# A nanobody at a helical face of a DUF4158 protein

A glutamine sits amid nonpolar side chains on a helix of the DUF4158 domain-containing protein from Alphaproteobacteria, offering hydrogen bonds on an otherwise greasy surface. The binder facing it is a nanobody, numbered sequentially along its chain. Every structure and binding outcome described here is a computer prediction, and none is measured.

Target sequence: MTELIPEEIETLRMVAGQVPRRTGVVQMICLMQLTAFGFCTPEEPPRLTPLGVEQLEASTGTVDFLSRRQS

Starting nanobody: EVQLVESGGGLVQPGGSLTLSCAASGFTSPINFLAWYRQAPGKKRELVAGVNAGITALYMDSVKGRFTISRDNAKNSVYLQMNSLRAEDTAVYYCAAVAPNPGGITEKYWGQGTLVTVSS

Predicted structure:
Amino acid sequence: MTELIPEEIETLRMVAGQVPRRTGVVQMICLMQLTAFGFCTPEEPPRLTPLGVEQLEASTGTVDFLSRRQS
Amino acid sequence: EVQLVESGGGLVQPGGSLTLSCAASGFTSPINFLAWYRQAPGKKRELVAGVNAGITALYMDSVKGRFTISRDNAKNSVYLQMNSLRAEDTAVYYCAAVAPNPGGITEKYWGQGTLVTVSS
Repeated sequence: MTELIPEEIETLRMVAGQVPRRTGVVQMICLMQLTAFGFCTPEEPPRLTPLGVEQLEASTGTVDFLSRRQS
Repeated sequence: EVQLVESGGGLVQPGGSLTLSCAASGFTSPINFLAWYRQAPGKKRELVAGVNAGITALYMDSVKGRFTISRDNAKNSVYLQMNSLRAEDTAVYYCAAVAPNPGGITEKYWGQGTLVTVSS
């Protein structure tokens, strides 16, 4: 659907709880973009929206139904 | 019609400066996120700097202190001031924006790219 660079995909996975949280500047820039897309909520901690879940599946081929960060 | 048009690329000596411009037109809503990416020959496109609607600017470590991103909302434009240029900064630079299309669906828009060559 949307072509994301690897760092952007990793940030989606981070929000989904699939990988550990990181606080680097690259992740912060990526999070700004994902929030602007409507893939992530603006709250802290951010959560995936339904569009964000769809995008993560398209980018990685997996949706984690056991994740507490599903929206 | 929505467009992003980059300009300002060129040939420059190491240590030199360039200002890249990205003119946005046709957007009906505020642009929520703008960023510069670059792609060197044989390499993946990489993020360089980003700015949100609130004018918060963040930079990759490799360019921090040398590059400055800025917005001019009156001209609907974003700029990348590049100082102390090095050969490794040689790349095609792309502007990207995240904003709603006329149908209300948020999309990512790309400019055509502008080539920066840093060489003696």

That glutamine, target Gln33, hydrogen-bonds to binder Tyr37 and Lys108, both of which also engage target Glu8. To one side, target Met28, Ile29 and Met32 form a hydrophobic ridge, covered by binder Phe33, Leu47, Asn52 and Leu58. To the other, target Ala36 and Phe37 form a patch met by binder Asn32, Val98, Thr106 and Lys108. Each candidate makes substitutions in the incumbent, the best nanobody so far, and is compared with it.

## The ridge and the Phe37 patch

With Phe33→Glu + Leu58→Phe + Tyr59→Arg in place, predicted binding is weaker than for the incumbent. Binder Phe33, in CDR1, ordinarily lies against target Ile29, Met32 and Gln33, while in CDR2 Leu58 covers the ridge and Tyr59 grazes target Val25 and Ile29. The candidate has no reliable pose. Burying a carboxylate against the ridge may be costly, but that change is not tested alone.

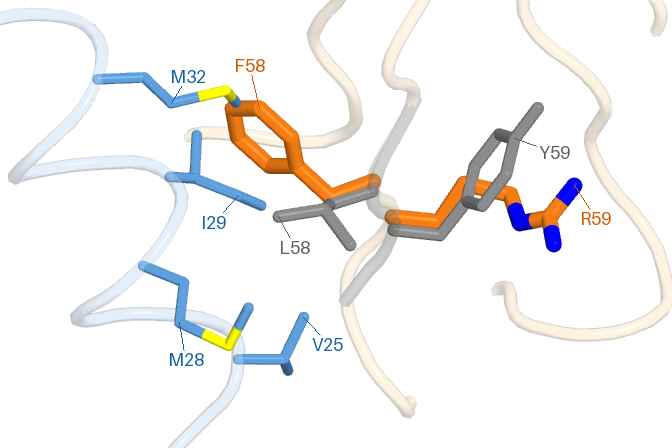
Leu58→Phe + Tyr59→Arg are overlaid on the incumbent's pose, with old side chains gray, new ones orange, and target Val25, Met28, Ile29 and Met32 blue. Each close-up shows one of several predicted models, with close polar atoms joined by dashes; a bond that most other predictions lack is treated as absent in the text.

In silico, Phe33→Met + Leu58→Met + Glu107→Tyr should lower affinity for the target. Flexible methionines replace the ring and branched chain on the ridge, and tyrosine replaces a CDR3 glutamate that brushes target Phe37. No dependable complex emerges, which hints that hydrophobicity alone is insufficient.

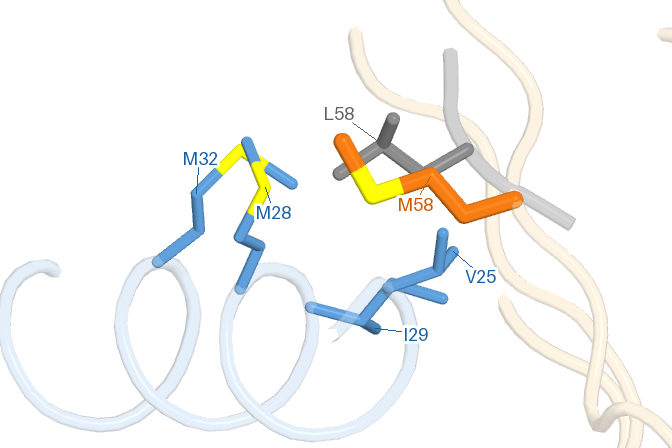
Leu58→Met is shown beside target Val25, Met28, Ile29 and Met32.

What Ile105→Arg does is reduce predicted binding. This CDR3 isoleucine has no lasting contact with the target, and the arginine candidate cannot be placed with confidence, so contacts do not explain the loss.

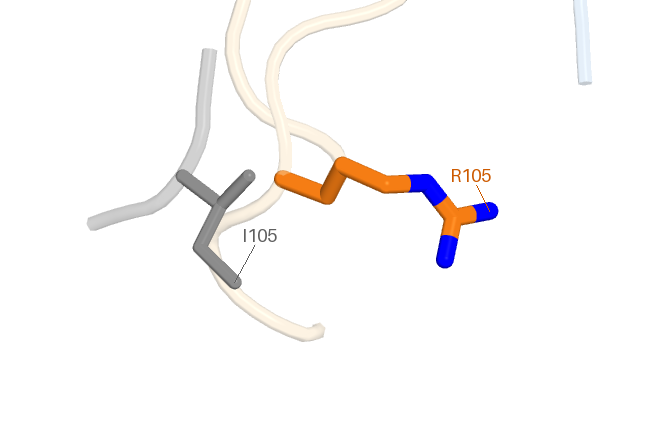
Ile105→Arg is shown with no target residue near enough to draw.

As for Phe33→Gln + Val98→Glu + Thr106→Val, modelled binding suffers. In the incumbent's CDR3, Val98 nestles among target Gln33, Ala36 and Phe37, and Thr106 leans on that same ring. The candidate's pose is uncertain. Polar groups at binder positions 33 and 98 plausibly make poor partners for these largely nonpolar surfaces.

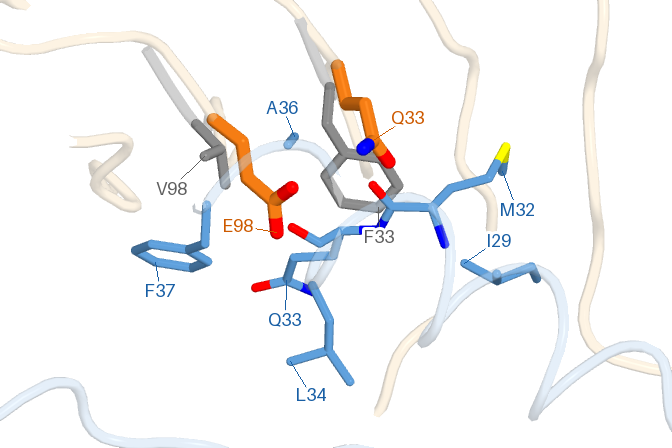
Phe33→Gln + Val98→Glu are overlaid on the incumbent's pose near target Ile29, Met32, Gln33, Ala36 and Phe37.

With Leu58→Phe alone, binding is expected to be weaker than the incumbent's. Leucine rests on target Met28, Ile29 and Met32, whereas the phenylalanine candidate finds no settled position. Both side chains are hydrophobic, so the ring's bulk or rigidity is the likelier problem.

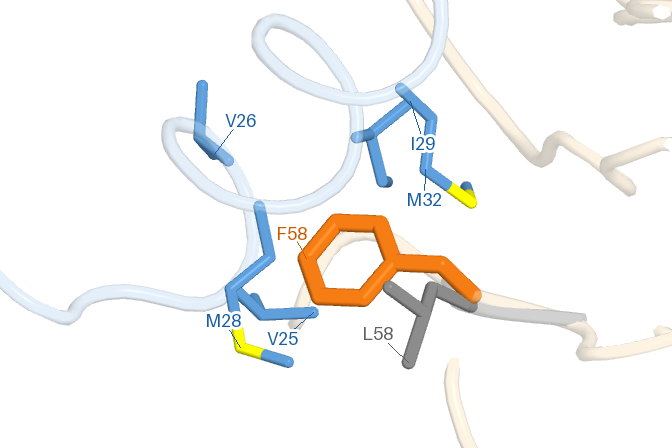
Leu58→Phe is overlaid on the incumbent's pose beside target Met28, Ile29 and Met32.

By computation, Val98→Gly should lower affinity. Glycine removes the side chain that meets target Gln33, Ala36 and Phe37, and the binding geometry becomes doubtful. Lost packing and a looser CDR3 backbone are both reasonable explanations.

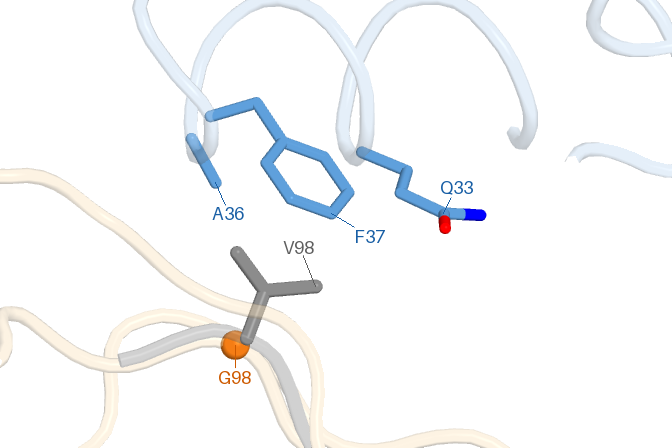
Val98→Gly is overlaid on the incumbent's pose facing target Gln33, Ala36 and Phe37.

The predicted effect of Asn52→Asp + Thr56→Val + Thr106→Ile is to reduce binding. In the incumbent, Asn52 lies against target Met32, Thr56 skims it, and Thr106 meets target Phe37. A new charge beside methionine could be unfavorable, but with several changes and no trustworthy pose, the cause stays open.

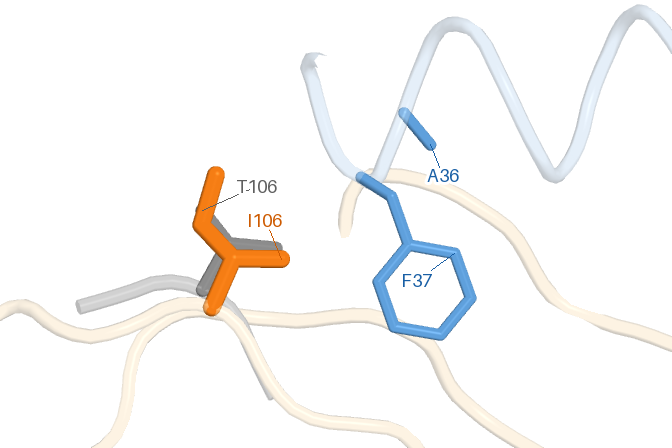
Thr106→Ile is shown beside target Ala36 and Phe37.

In the case of Gly50→Met + Leu58→Arg + Glu107→Trp, computed binding suffers. Binder Gly50 only just reaches target Ile29 and Met32, on the ridge that Leu58 covers, and Glu107 lies at the fringe of target Phe37. Every replacement is larger, so crowding may be why no convincing complex forms.

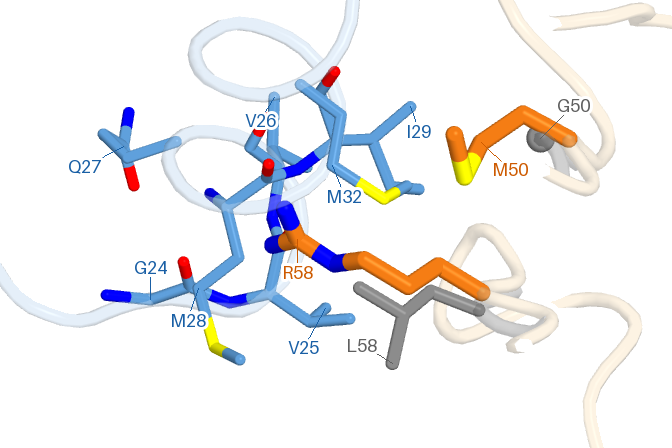
Gly50→Met + Leu58→Arg are overlaid on the incumbent's pose near target Val25, Met28, Ile29 and Met32.

## The Glu8 edge and the CDR2 face

With Lys108→Leu in place, predicted binding is weaker than for the incumbent, still the starting nanobody. The lysine forms a salt bridge with target Glu8, hydrogen-bonds to Gln33 and lies along Phe37. Leucine could supply only the nonpolar part of that role, which probably explains why this candidate lacks a secure pose.

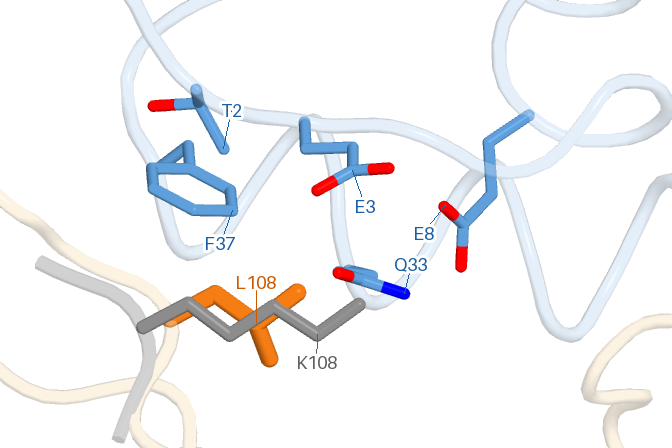
Lys108→Leu is overlaid on the incumbent's pose near target Glu3, Glu8, Gln33 and Phe37.

In silico, Leu58→Ala should leave affinity about the same, and the incumbent stays. Alanine keeps contact with target Ile29 but gives up Met28 and Met32. Leucine's wider packing therefore seems dispensable, and the position tolerates a small side chain better than an aromatic one.

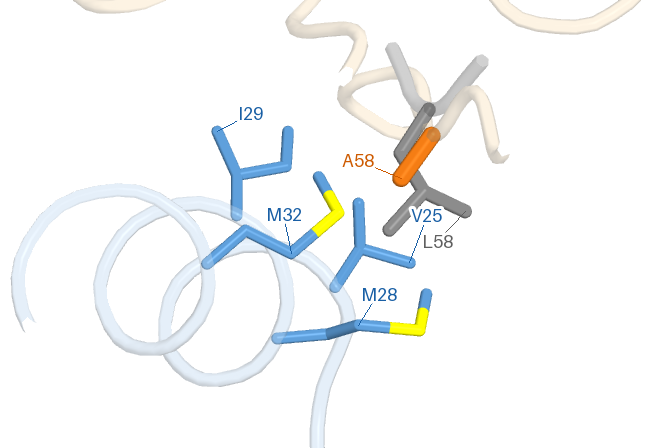
Leu58→Ala is shown beside target Val25, Met28, Ile29 and Met32.

What Gly50→Met does on its own is reduce modelled binding. Even without a side chain, this position lightly touches target Ile29 and Met32, and with methionine the pose is unresolved. The glycine probably leaves room for the ridge to approach.

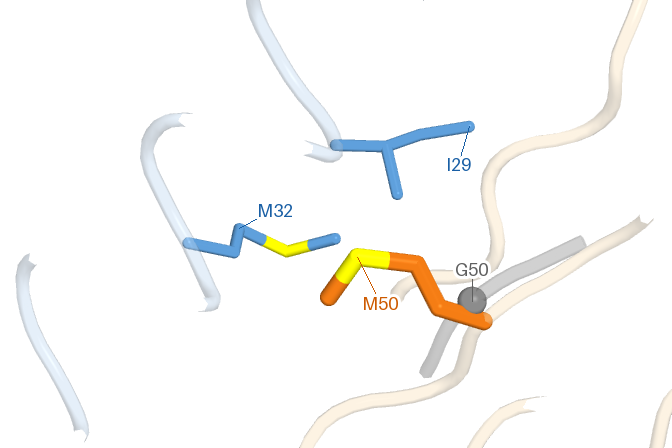
Gly50→Met is overlaid on the incumbent's pose against target Ile29 and Met32.

As for Asn52→Thr + Leu58→Gln + Tyr59→Glu, predicted binding improves, and this candidate becomes the incumbent. Binder Thr52 retains the contact with target Met32. Binder Gln58 rests on target Met28 and Ile29 but lets go of Met32, while Glu59, like the tyrosine before it, merely grazes target Val25 and Ile29.

Elsewhere, binder Asn32 gains a hydrogen bond to the backbone of target Ala36, and framework Met60 settles against target Ile29. The benefit may come from a subtle reseating of the whole nanobody, and no single substitution can claim it.

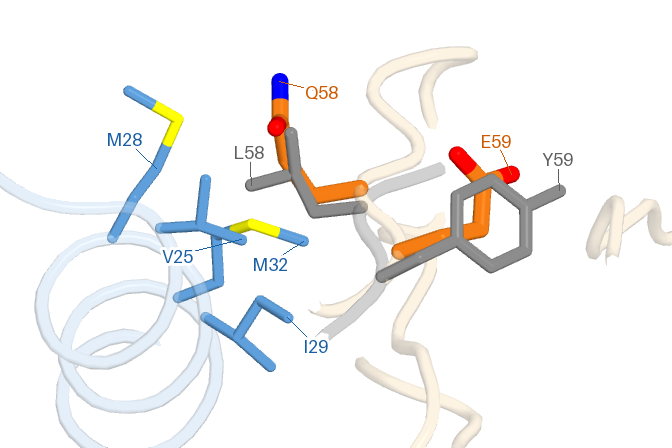
Leu58→Gln + Tyr59→Glu are shown beside target Val25, Met28, Ile29 and Met32.

With Lys108→Arg in place, computed binding is stronger than for the incumbent, and the substitution is carried forward. Arginine preserves the salt bridge to target Glu8, the hydrogen bond to Gln33 and the contact with Phe37. It adds a hydrogen bond to the backbone of target Glu3 and packing against Gln33. Its longer reach and flat guanidinium group, rich in hydrogen-bond donors, probably let it serve more partners than lysine can. Farther away, binder Asp61 gains contact with target Val25, while binder Phe33 parts from target Ile29.

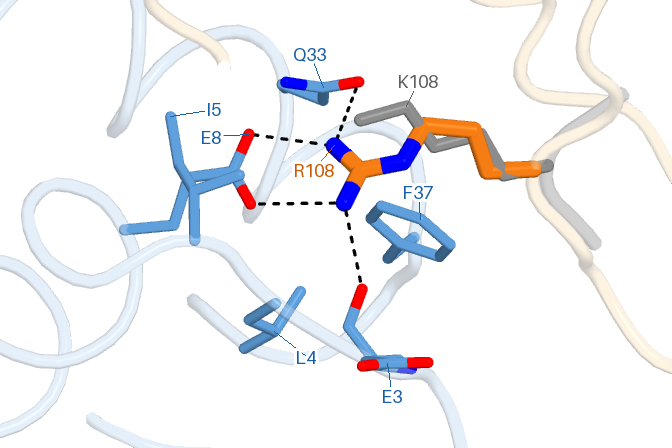
Lys108→Arg is shown among target Glu3, Ile5, Glu8, Gln33 and Phe37.

## Around target Gln33 and Ala36

By computation, Gly50→Tyr + Val98→His + Arg108→Tyr should lower affinity sharply. Rings now replace both the glycine beside the ridge and the valine beside target Ala36, and position 108 loses the charge that pairs with target Glu8. No credible pose remains. Crowding and the missing salt bridge may both contribute.

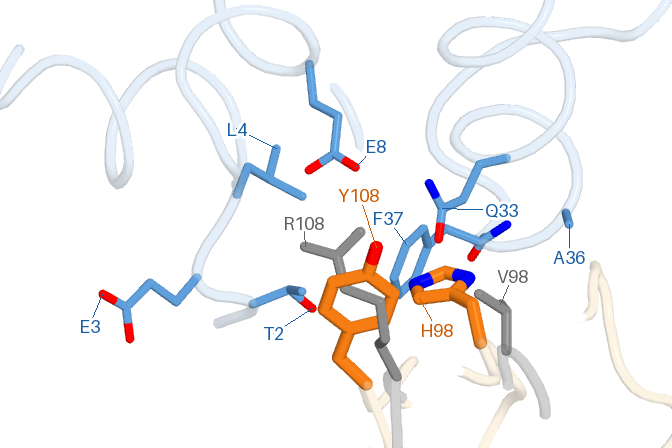
Val98→His + Arg108→Tyr are overlaid on the incumbent's pose near target Glu3, Glu8, Gln33, Ala36 and Phe37.

What Thr52→Tyr + Val98→Asn + Glu107→Trp does is greatly reduce predicted binding. Binder Tyr52 still meets target Met32, and Trp107 only skims target Met1 and Phe37. Binder Asn98 hydrogen-bonds to target Gln33 but forfeits valine's packing against Gln33, Ala36 and Phe37. Binder Phe33 regains target Ile29, yet the Asn32 hydrogen bond to target Ala36 and the Asp61 contact with target Val25 disappear. The new hydrogen bond looks like poor compensation for a snug nonpolar fit, although the added rings may share the blame.

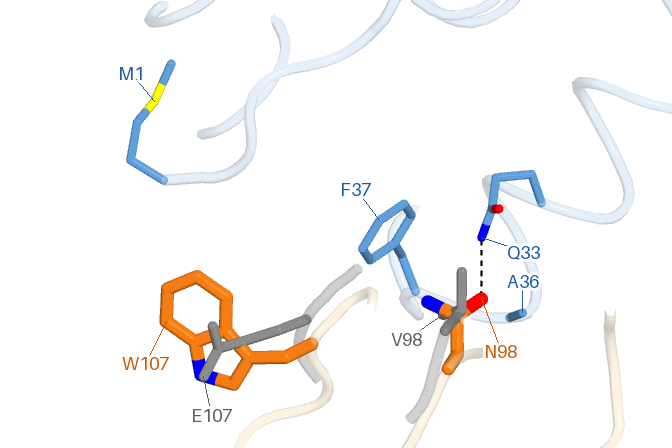
Val98→Asn + Glu107→Trp are shown with target Met1, Gln33, Ala36 and Phe37.

In the case of Asn32→Leu + Ile105→Arg + Thr106→Lys, modelled binding improves, and all three pass into the incumbent. Binder Leu32 stays against target Ala36 without the backbone hydrogen bond, and Lys106 takes over threonine's contact with target Phe37. Binder Arg105 brushes target Met1, and Gln58 now reaches target Met32.

Leucine and the hydrocarbon stem of lysine may suit this nonpolar patch, but their contributions cannot be separated. Ile105→Arg is unfavorable alone in the starting nanobody, so here it is either outweighed or behaves differently in its new setting.

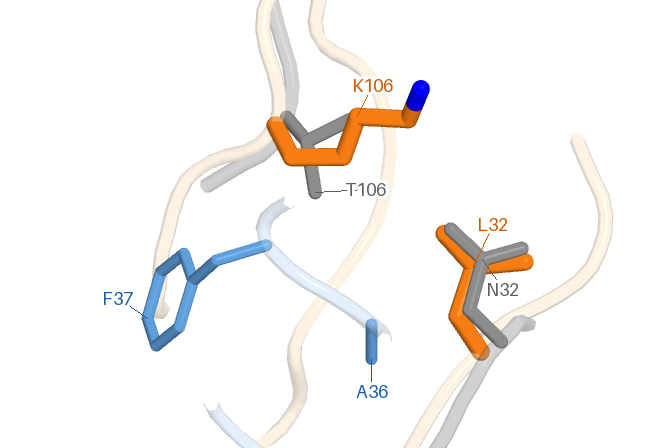
Asn32→Leu + Thr106→Lys are shown beside target Ala36 and Phe37.

With Phe33→Ile + Thr56→Asn + Arg105→His in place, binding is expected to be far weaker than the incumbent's. Binder Ile33 keeps target Met32 and Gln33 and even adds Ala36. However, binder Asn56 only grazes target Met32, against which Thr56 now packs in the incumbent. His105 makes no lasting contact, and binder Val98 loses target Gln33. A branched side chain may seat the helix less well than a flat ring, though the other substitutions could matter as much.

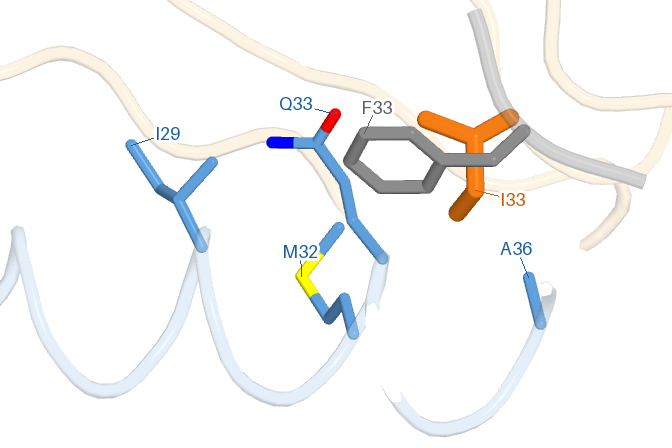
Phe33→Ile is shown facing target Ile29, Met32, Gln33 and Ala36.

In silico, Phe33→Lys should lower affinity severely. The ring that lies across target Met32 and Gln33 gives way to a flexible, charged chain, and the nanobody can no longer be placed reliably. This isolated change suggests that the position needs a broad, uncharged surface, consistent with the losses in candidates carrying glutamate, methionine, glutamine or isoleucine there.

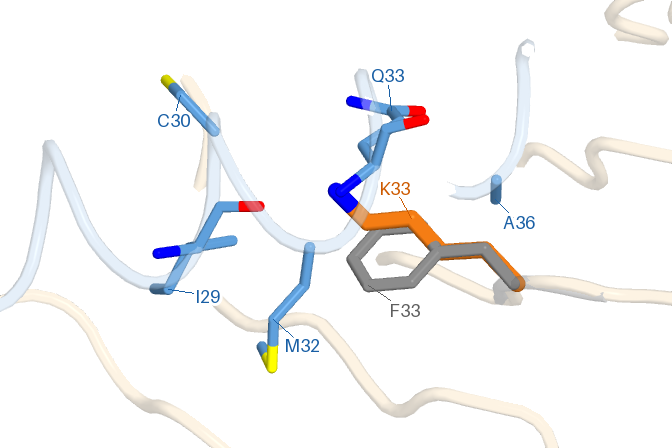
Phe33→Lys is overlaid on the incumbent's pose near target Ile29, Met32, Gln33 and Ala36.

## The interface as a whole

The best design overall carries Asn32→Leu + Asn52→Thr + Leu58→Gln + Tyr59→Glu + Ile105→Arg + Thr106→Lys + Lys108→Arg. It is predicted to bind far better than the starting nanobody, and its interface is modelled with confidence.

Final nanobody: EVQLVESGGGLVQPGGSLTLSCAASGFTSPILFLAWYRQAPGKKRELVAGVTAGITAQEMDSVKGRFTISRDNAKNSVYLQMNSLRAEDTAVYYCAAVAPNPGGRKERYWGQGTLVTVSS

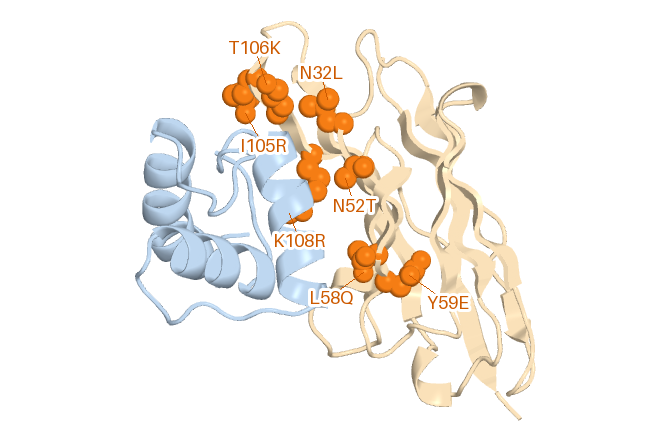
The whole final complex shows the target in pale blue, the binder in pale orange, and side chains that differ from the start as orange spheres.

The predictions favor a binder that covers the nonpolar helix face while satisfying target Gln33 and Glu8. At the center, they favor aromatic Phe33 against target Met32 and Gln33, and compact, nonpolar Val98 against target Gln33, Ala36 and Phe37. The polar anchor is a positive side chain at binder position 108, preferably arginine, which links target Glu8, Gln33 and the Glu3 backbone. Framework Tyr37, never varied, also hydrogen-bonds to target Glu8 and Gln33.

Along the ridge, the favored CDR2 keeps Gly50 and places uncharged, nonaromatic Thr52, Thr56 and Gln58 against target Met32. Framework Leu47, Met60 and Asp61 extend the cover over target Val25, Val26 and Ile29. At the other end, binder Leu32 and Lys106 offer aliphatic surface to target Ala36 and Phe37. The new residues in both regions are supported only in combination.

The predictions disfavor bulk at binder position 50, an aromatic ring at 58, glycine or polar replacements at 98, removal of the charge at 108, and loss of the ring at 33.